Interviewer: The target is a phycobilisome protein from Leptolyngbyaceae cyanobacteria, possibly just one domain of it, and the binder is an 83-residue minibinder.

Target sequence: MTPVIESLFDEADSRYLKPPALKEVTTYVASLTERVSAYRLMRDRELKIMQTVADHLTASLPDESISRIEQTLKMAILILRHSSMAMLMEDANYLEERFLPYLRETREIHATESVDTLLYPALRNQLNQLFNDRQLALLTPYLDQAQRVLISNVVDVDESLLTMSGMF

Starting binder: MNAEEAYEIKEMLLEELKKHPDISLDDAMEFLKEYAERAMEIVFSDGEDEEKELEELGKISEYFIELLLAYNDTAEAVEEANN

Here is the predicted structure of the unmutated complex.
Amino acid sequence: MTPVIESLFDEADSRYLKPPALKEVTTYVASLTERVSAYRLMRDRELKIMQTVADHLTASLPDESISRIEQTLKMAILILRHSSMAMLMEDANYLEERFLPYLRETREIHATESVDTLLYPALRNQLNQLFNDRQLALLTPYLDQAQRVLISNVVDVDESLLTMSGMF
Amino acid sequence: MNAEEAYEIKEMLLEELKKHPDISLDDAMEFLKEYAERAMEIVFSDGEDEEKELEELGKISEYFIELLLAYNDTAEAVEEANN
Repeated sequence: MTPVIESLFDEADSRYLKPPALKEVTTYVASLTERVSAYRLMRDRELKIMQTVADHLTASLPDESISRIEQTLKMAILILRHSSMAMLMEDANYLEERFLPYLRETREIHATESVDTLLYPALRNQLNQLFNDRQLALLTPYLDQAQRVLISNVVDVDESLLTMSGMF
Repeated sequence: MNAEEAYEIKEMLLEELKKHPDISLDDAMEFLKEYAERAMEIVFSDGEDEEKELEELGKISEYFIELLLAYNDTAEAVEEANN
């Protein structure tokens, strides 16, 4: 049972679910087969998605560091896996607690911002081709959470370079 | 658990509800949480026939909704009768 659904039962406090909470629970349970189908499709197509995205990034950024492209592709795999799990549970806090802090830190350390801005459109294009509209609607809220990190400005500068010393 | 087993459990629980309509919603919610978790365990199984598994999951989800509505309606009616 997802944390959101569990909290609705807790708020009922041993009485009964009022109409909004009851609708939220029944809507989630009724959507479960499509969520499972989307989760399994993502799992089964991950390699095809990633090969296509990798080919696109390599072709679009021929002078870019191989290390940065590889790091961005590793993060894309984790974006797909964590977004699918968050979608399955209907739990946006899962991403904020388990993955997005790591994504922010990794972008700063490996300086992948320029590659990340091309990653998300390429990734989203593949998902639009492989998933039906219902499945995309289920995945989109979580993919949007990850997108906002990928397109955000990296405001924290490595302390070893410019912000601390200024002299070296 | 397959859909046939879930149907039999649903029918048994609905009969228990008739015998004990004053069961608190807390007890009913615990049953429903366990049922939903068992349904989710089926979701994550390494199934070999995806279409059959999804169809069975759909039936189990439908049975869970039926149970939830029956328990919630019963608990609401008992609460109103005690006012």

Where do they meet?

Designer: The binder's second and third helices lie across a largely helical target surface, running from the loop around Y16, past L22, V29 and V36, to R40. All structures and binding effects here are computed, so however plausible, they remain predictions.

Interviewer: The first trial is L57H, in the binder's third helix, where leucine rests against target T33 and V36. Is it expected to enhance or reduce affinity?

Designer: To reduce it sharply. No reliable pose emerges, so the new contacts are unknown. A polar ring probably suits this spot less than an aliphatic chain. The starting design remains the current lead.

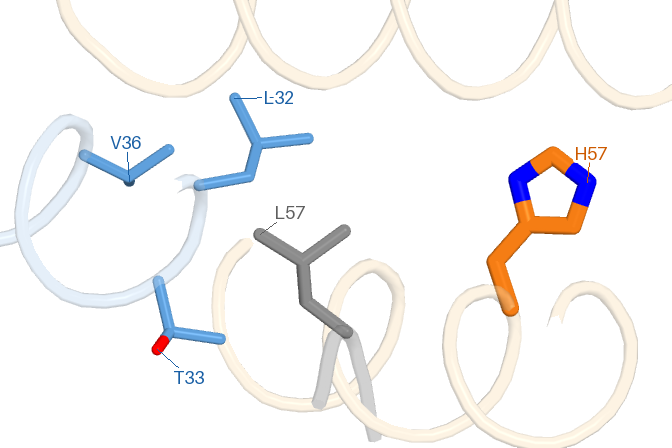
L57H near target L32, T33 and V36, with the old side chain gray, the new one orange and target residues blue. Throughout, dashed lines are the polar contacts of just the one model drawn; the text follows the consensus of the predictions, so the two can differ.

Interviewer: Binder L68, on the same helix, meets target L17, L22 and V25. Is L68A predicted to improve on the current lead?

Designer: No, it's a step backward, and is dropped. Alanine only grazes target L22 and T26, and the binder shifts. It is probably too short to fill that hydrophobic patch.

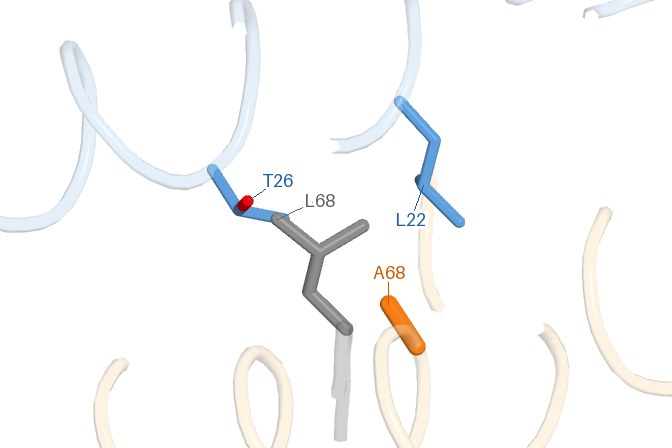
L68A beside target L22 and T26.

Interviewer: Next come G47Y, at a loop glycine that brushes target R40, and L57W, at the leucine facing target T33 and V36. Describe the predicted binding.

Designer: Weaker than the current lead's, so neither stays. The tyrosine finds no lasting partner, the tryptophan lies against target L32 instead, and binder E53 loses its salt bridge to target R40. The bulky indole may fit poorly, though either edit could be responsible.

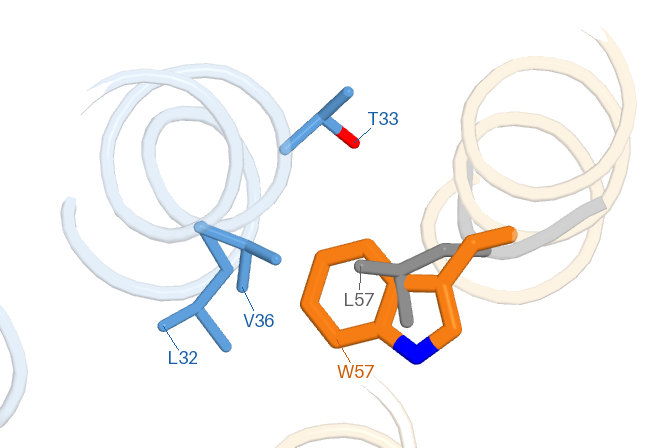
L57W with target L32, T33 and V36.

Interviewer: L57R and L68Y replace both those leucines, over target V36 and L22 respectively. Do they hurt predicted binding?

Designer: Yes, badly, and both are discarded. There is no trustworthy pose to inspect. Putting a charge and a large phenol into snug nonpolar sites may be costly, but their effects can't be separated.

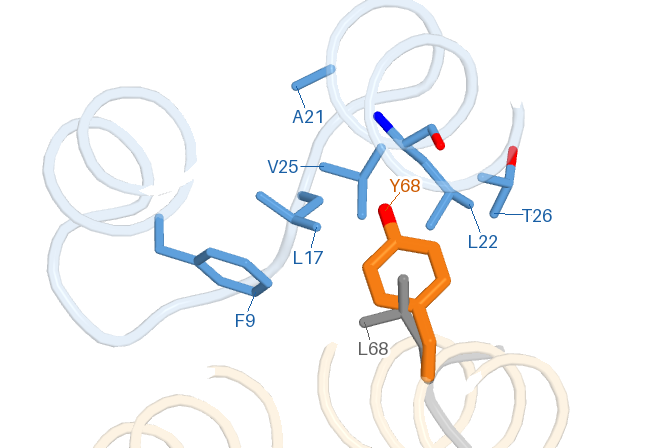
L68Y near target L17, L22 and V25.

Interviewer: In the third helix, binder E50 lies against target R40, near the like-charged D44, while binder I65 covers target V29 and A30. What's the computed outcome of E50D with I65V?

Designer: A large reduction, so the current lead stands. Valine keeps the same partners, but aspartate has no steady contact, the pose moves, and binder E53's salt bridge disappears. Both side chains are shorter, so lost reach may matter.

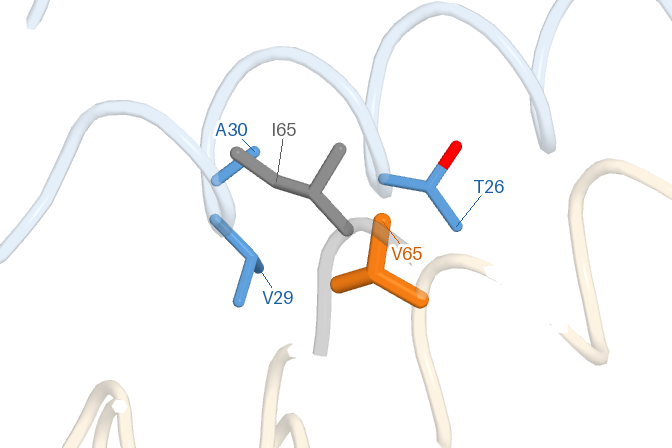
I65V with target T26, V29 and A30.

Interviewer: Along that helix, binder S61 touches target V29. Binder N72 sits against target Y16 and L17, hydrogen-bonding to the L17 backbone. Should S61F with N72L raise or lower predicted affinity?

Designer: Lower it greatly, leaving no dependable pose, and neither is kept. Leucine's side chain can't make that hydrogen bond, and phenylalanine may crowd a serine-sized space. Either could explain it.

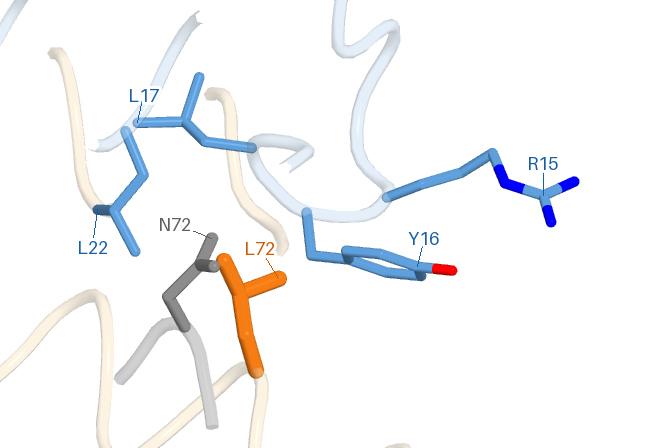
N72L near target R15, Y16, L17 and L22.

Interviewer: F44L changes a second-helix residue that skims target M85, and comes with E50D, at the glutamate against target R40. Is this a predicted improvement?

Designer: No, a big step back, also set aside. Leucine holds no steady contact, and aspartate hardly reaches target R40. Both trials containing E50D fare poorly, which hints that length matters there, though neither isolates it.

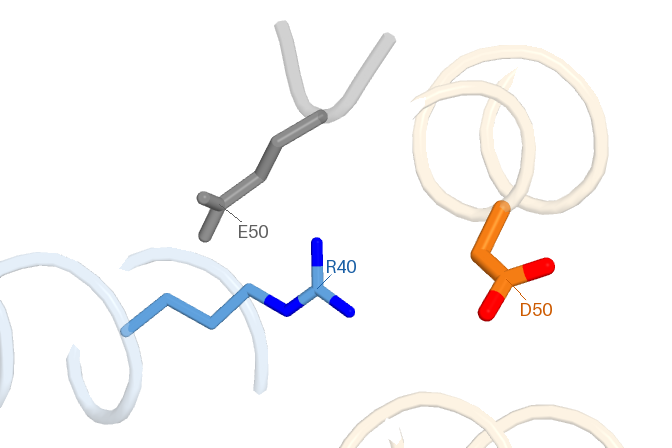
E50D beside target R40.

Interviewer: Binder I42 lightly touches target R40 from the second helix, and binder E53 forms a salt bridge with it from the third. How does I42K with E53M compare in the model?

Designer: It binds far more weakly, so the current lead is unchanged. Lysine has no stable partner, methionine merely leans on the arginine, and binder E50 loses contact with it. Removing an acid while adding a base plausibly disfavors this positive spot.

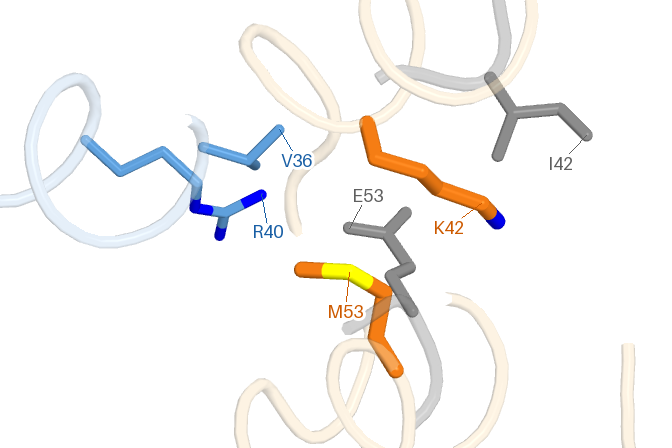
I42K and E53M with target V36 and R40.

Interviewer: L68N alters the leucine on target L17, L22 and V25, and E76Y a third-helix glutamate on target Y16. Does the pair harm expected binding?

Designer: Yes, severely, and it goes no further. Asparagine only brushes the hydrophobic patch, and tyrosine leaves Y16 to graze target P19. Poorer nonpolar packing would fit all the replacements at binder position 68, although E76Y may contribute here.

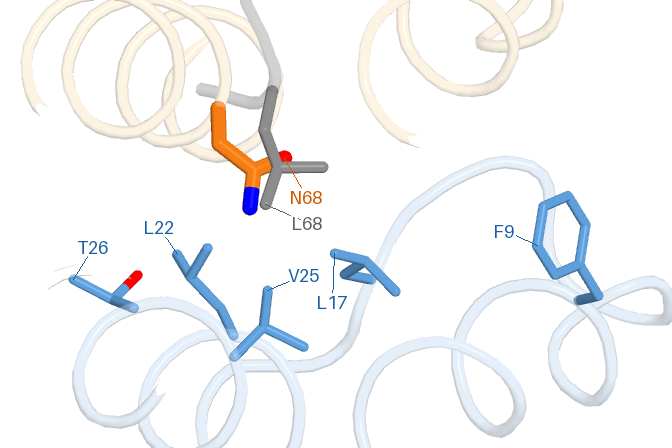
L68N among target F9, L17, L22, V25 and T26.

Interviewer: Near the binder's C-terminus, E76 and E79 both touch target Y16, and E79 forms a salt bridge with target R15. What's the predicted outcome of E76K with E79A?

Designer: An improvement, and this becomes the current lead. Both new residues still contact Y16, while the salt bridge is gone, so the contacts don't explain the gain.

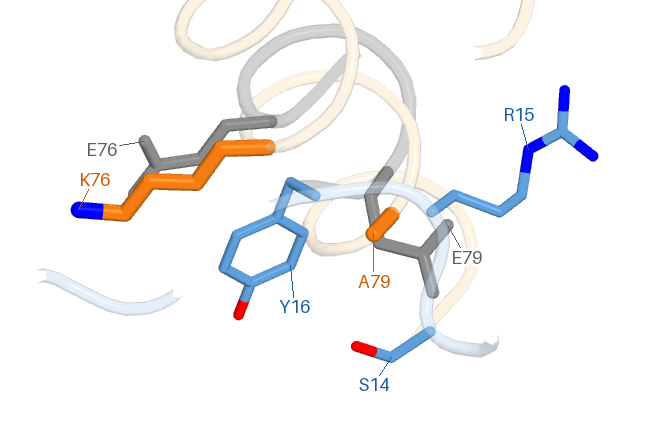
E76K and E79A with target S14, R15 and Y16.

Interviewer: Binder A28, in the second helix, has no steady target contact. Is A28Y expected to strengthen or weaken binding?

Designer: To weaken it, so alanine stays. Tyrosine scarcely touches target F9. Some contacts appear elsewhere, but binder Y35, A39 and F64 lose theirs with target V29, L32 and V25, respectively. The ring may disturb how the helices settle.

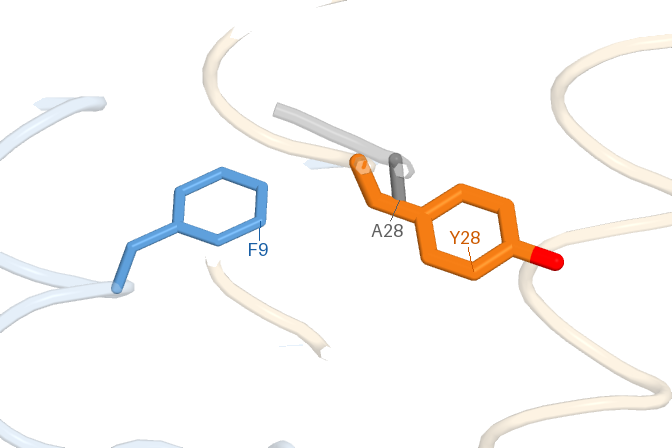
A28Y beside target F9.

Interviewer: Neighboring binder M29 rests on target F9, and binder A79 on target Y16. Is M29L with A79D predicted to do better?

Designer: No, it's roughly equal and isn't adopted. Leucine touches target L8 and F9, and aspartate stays on Y16. Both positions seem tolerant, unless opposing effects cancel.

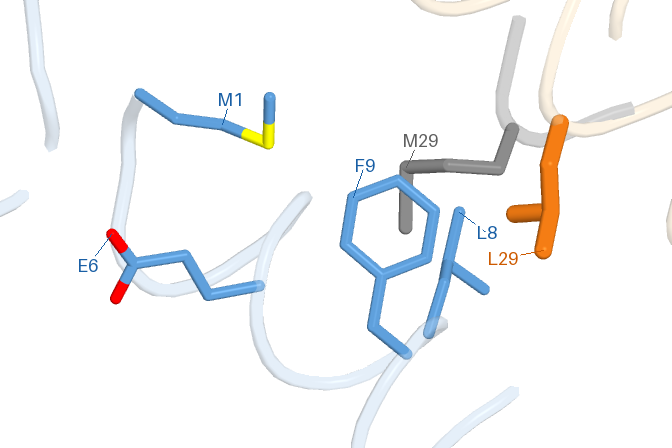
M29L with target M1, E6, L8 and F9.

Interviewer: Binder A36, midway along the second helix, just brushes target M1. Describe how A36F is modelled to bind.

Designer: More tightly, making it the current lead. Phenylalanine reaches target M1, T2 and M89. The ring probably fills a mostly nonpolar space that alanine leaves open, and the gain belongs to this edit alone.

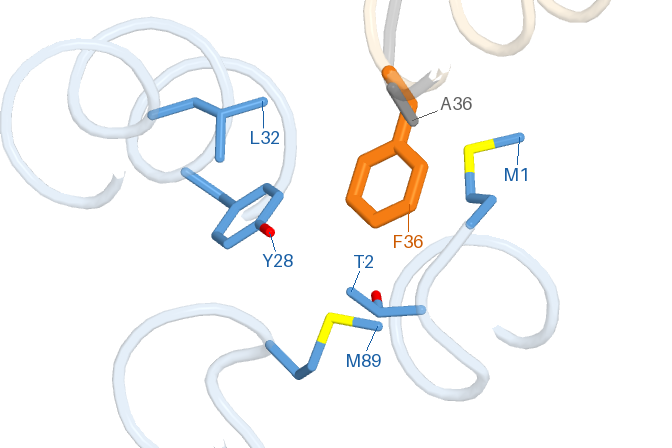
A36F among target M1, T2, Y28, L32 and M89.

Interviewer: Binder V43 now contacts target V36, Y39 and L88, with a backbone hydrogen bond to target R43. In the following loop, binder S45 grazes target R40 and R43. Do V43A and S45G hurt predicted binding?

Designer: No, they help, and both enter the current lead. Alanine gives up L88 but keeps the rest, and glycine's backbone hydrogen-bonds to both arginines. Binder F44 gains target Y39 and M85, and binder F36 gains target Y28. Smaller residues may let this turn settle closer, though neither edit earns the credit alone.

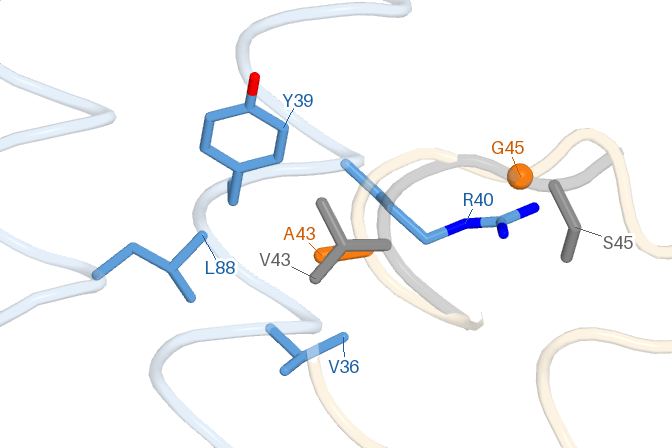
V43A and S45G with target V36, Y39, R40 and L88.

Interviewer: Binder F44 now nestles against target Y39, M85 and L88, while binder N72 still bonds to the target's L17 backbone. What's the computed result of F44E with N72M?

Designer: A large reduction, so both are rejected. Glutamate hydrogen-bonds to target Y39 and, through backbone, R43, but loses M85 and L88. Methionine lacks asparagine's hydrogen bond, and the pose shifts. Those new polar contacts apparently can't offset the combined losses.

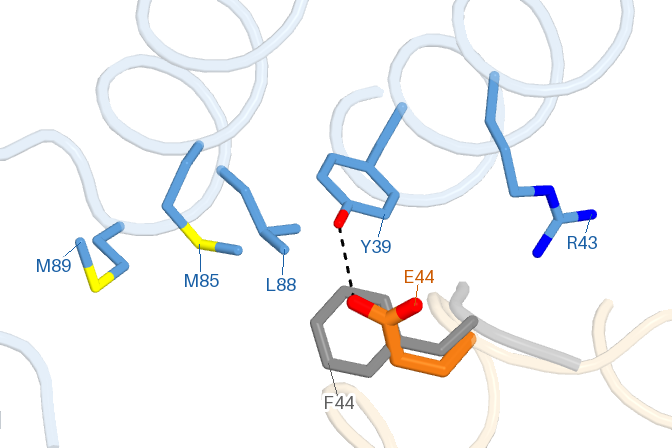
F44E with target Y39, R43, M85, L88 and M89.

Interviewer: Which design is best overall?

Designer: The one carrying A36F, V43A, S45G, E76K and E79A. It is predicted to bind far better than the start, with a confidently modelled interface.

Final binder: MNAEEAYEIKEMLLEELKKHPDISLDDAMEFLKEYFERAMEIAFGDGEDEEKELEELGKISEYFIELLLAYNDTAKAVAEANN

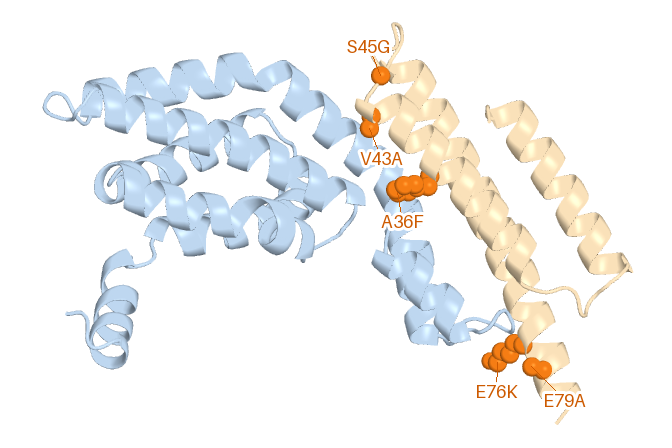
The final complex, with the target pale blue, the binder pale orange and side chains that differ from the start as orange spheres.

Interviewer: What does this target want from a binder?

Designer: The predictions favor leucines at binder positions 57 and 68, against target V36 and the L17, L22 and V25 patch, and phenylalanine at 36, reaching target M1 and M89. Combined edits suggest keeping binder F44 against target Y39, M85 and L88, N72 for its hydrogen bond to target L17, and glutamates at 50 and 53 near target R40. They also favor small residues at binder positions 43 and 45, and K76 paired with A79 beside target Y16. They argue against polar, undersized or oversized replacements for the two leucines, and against a bulky ring at binder position 28.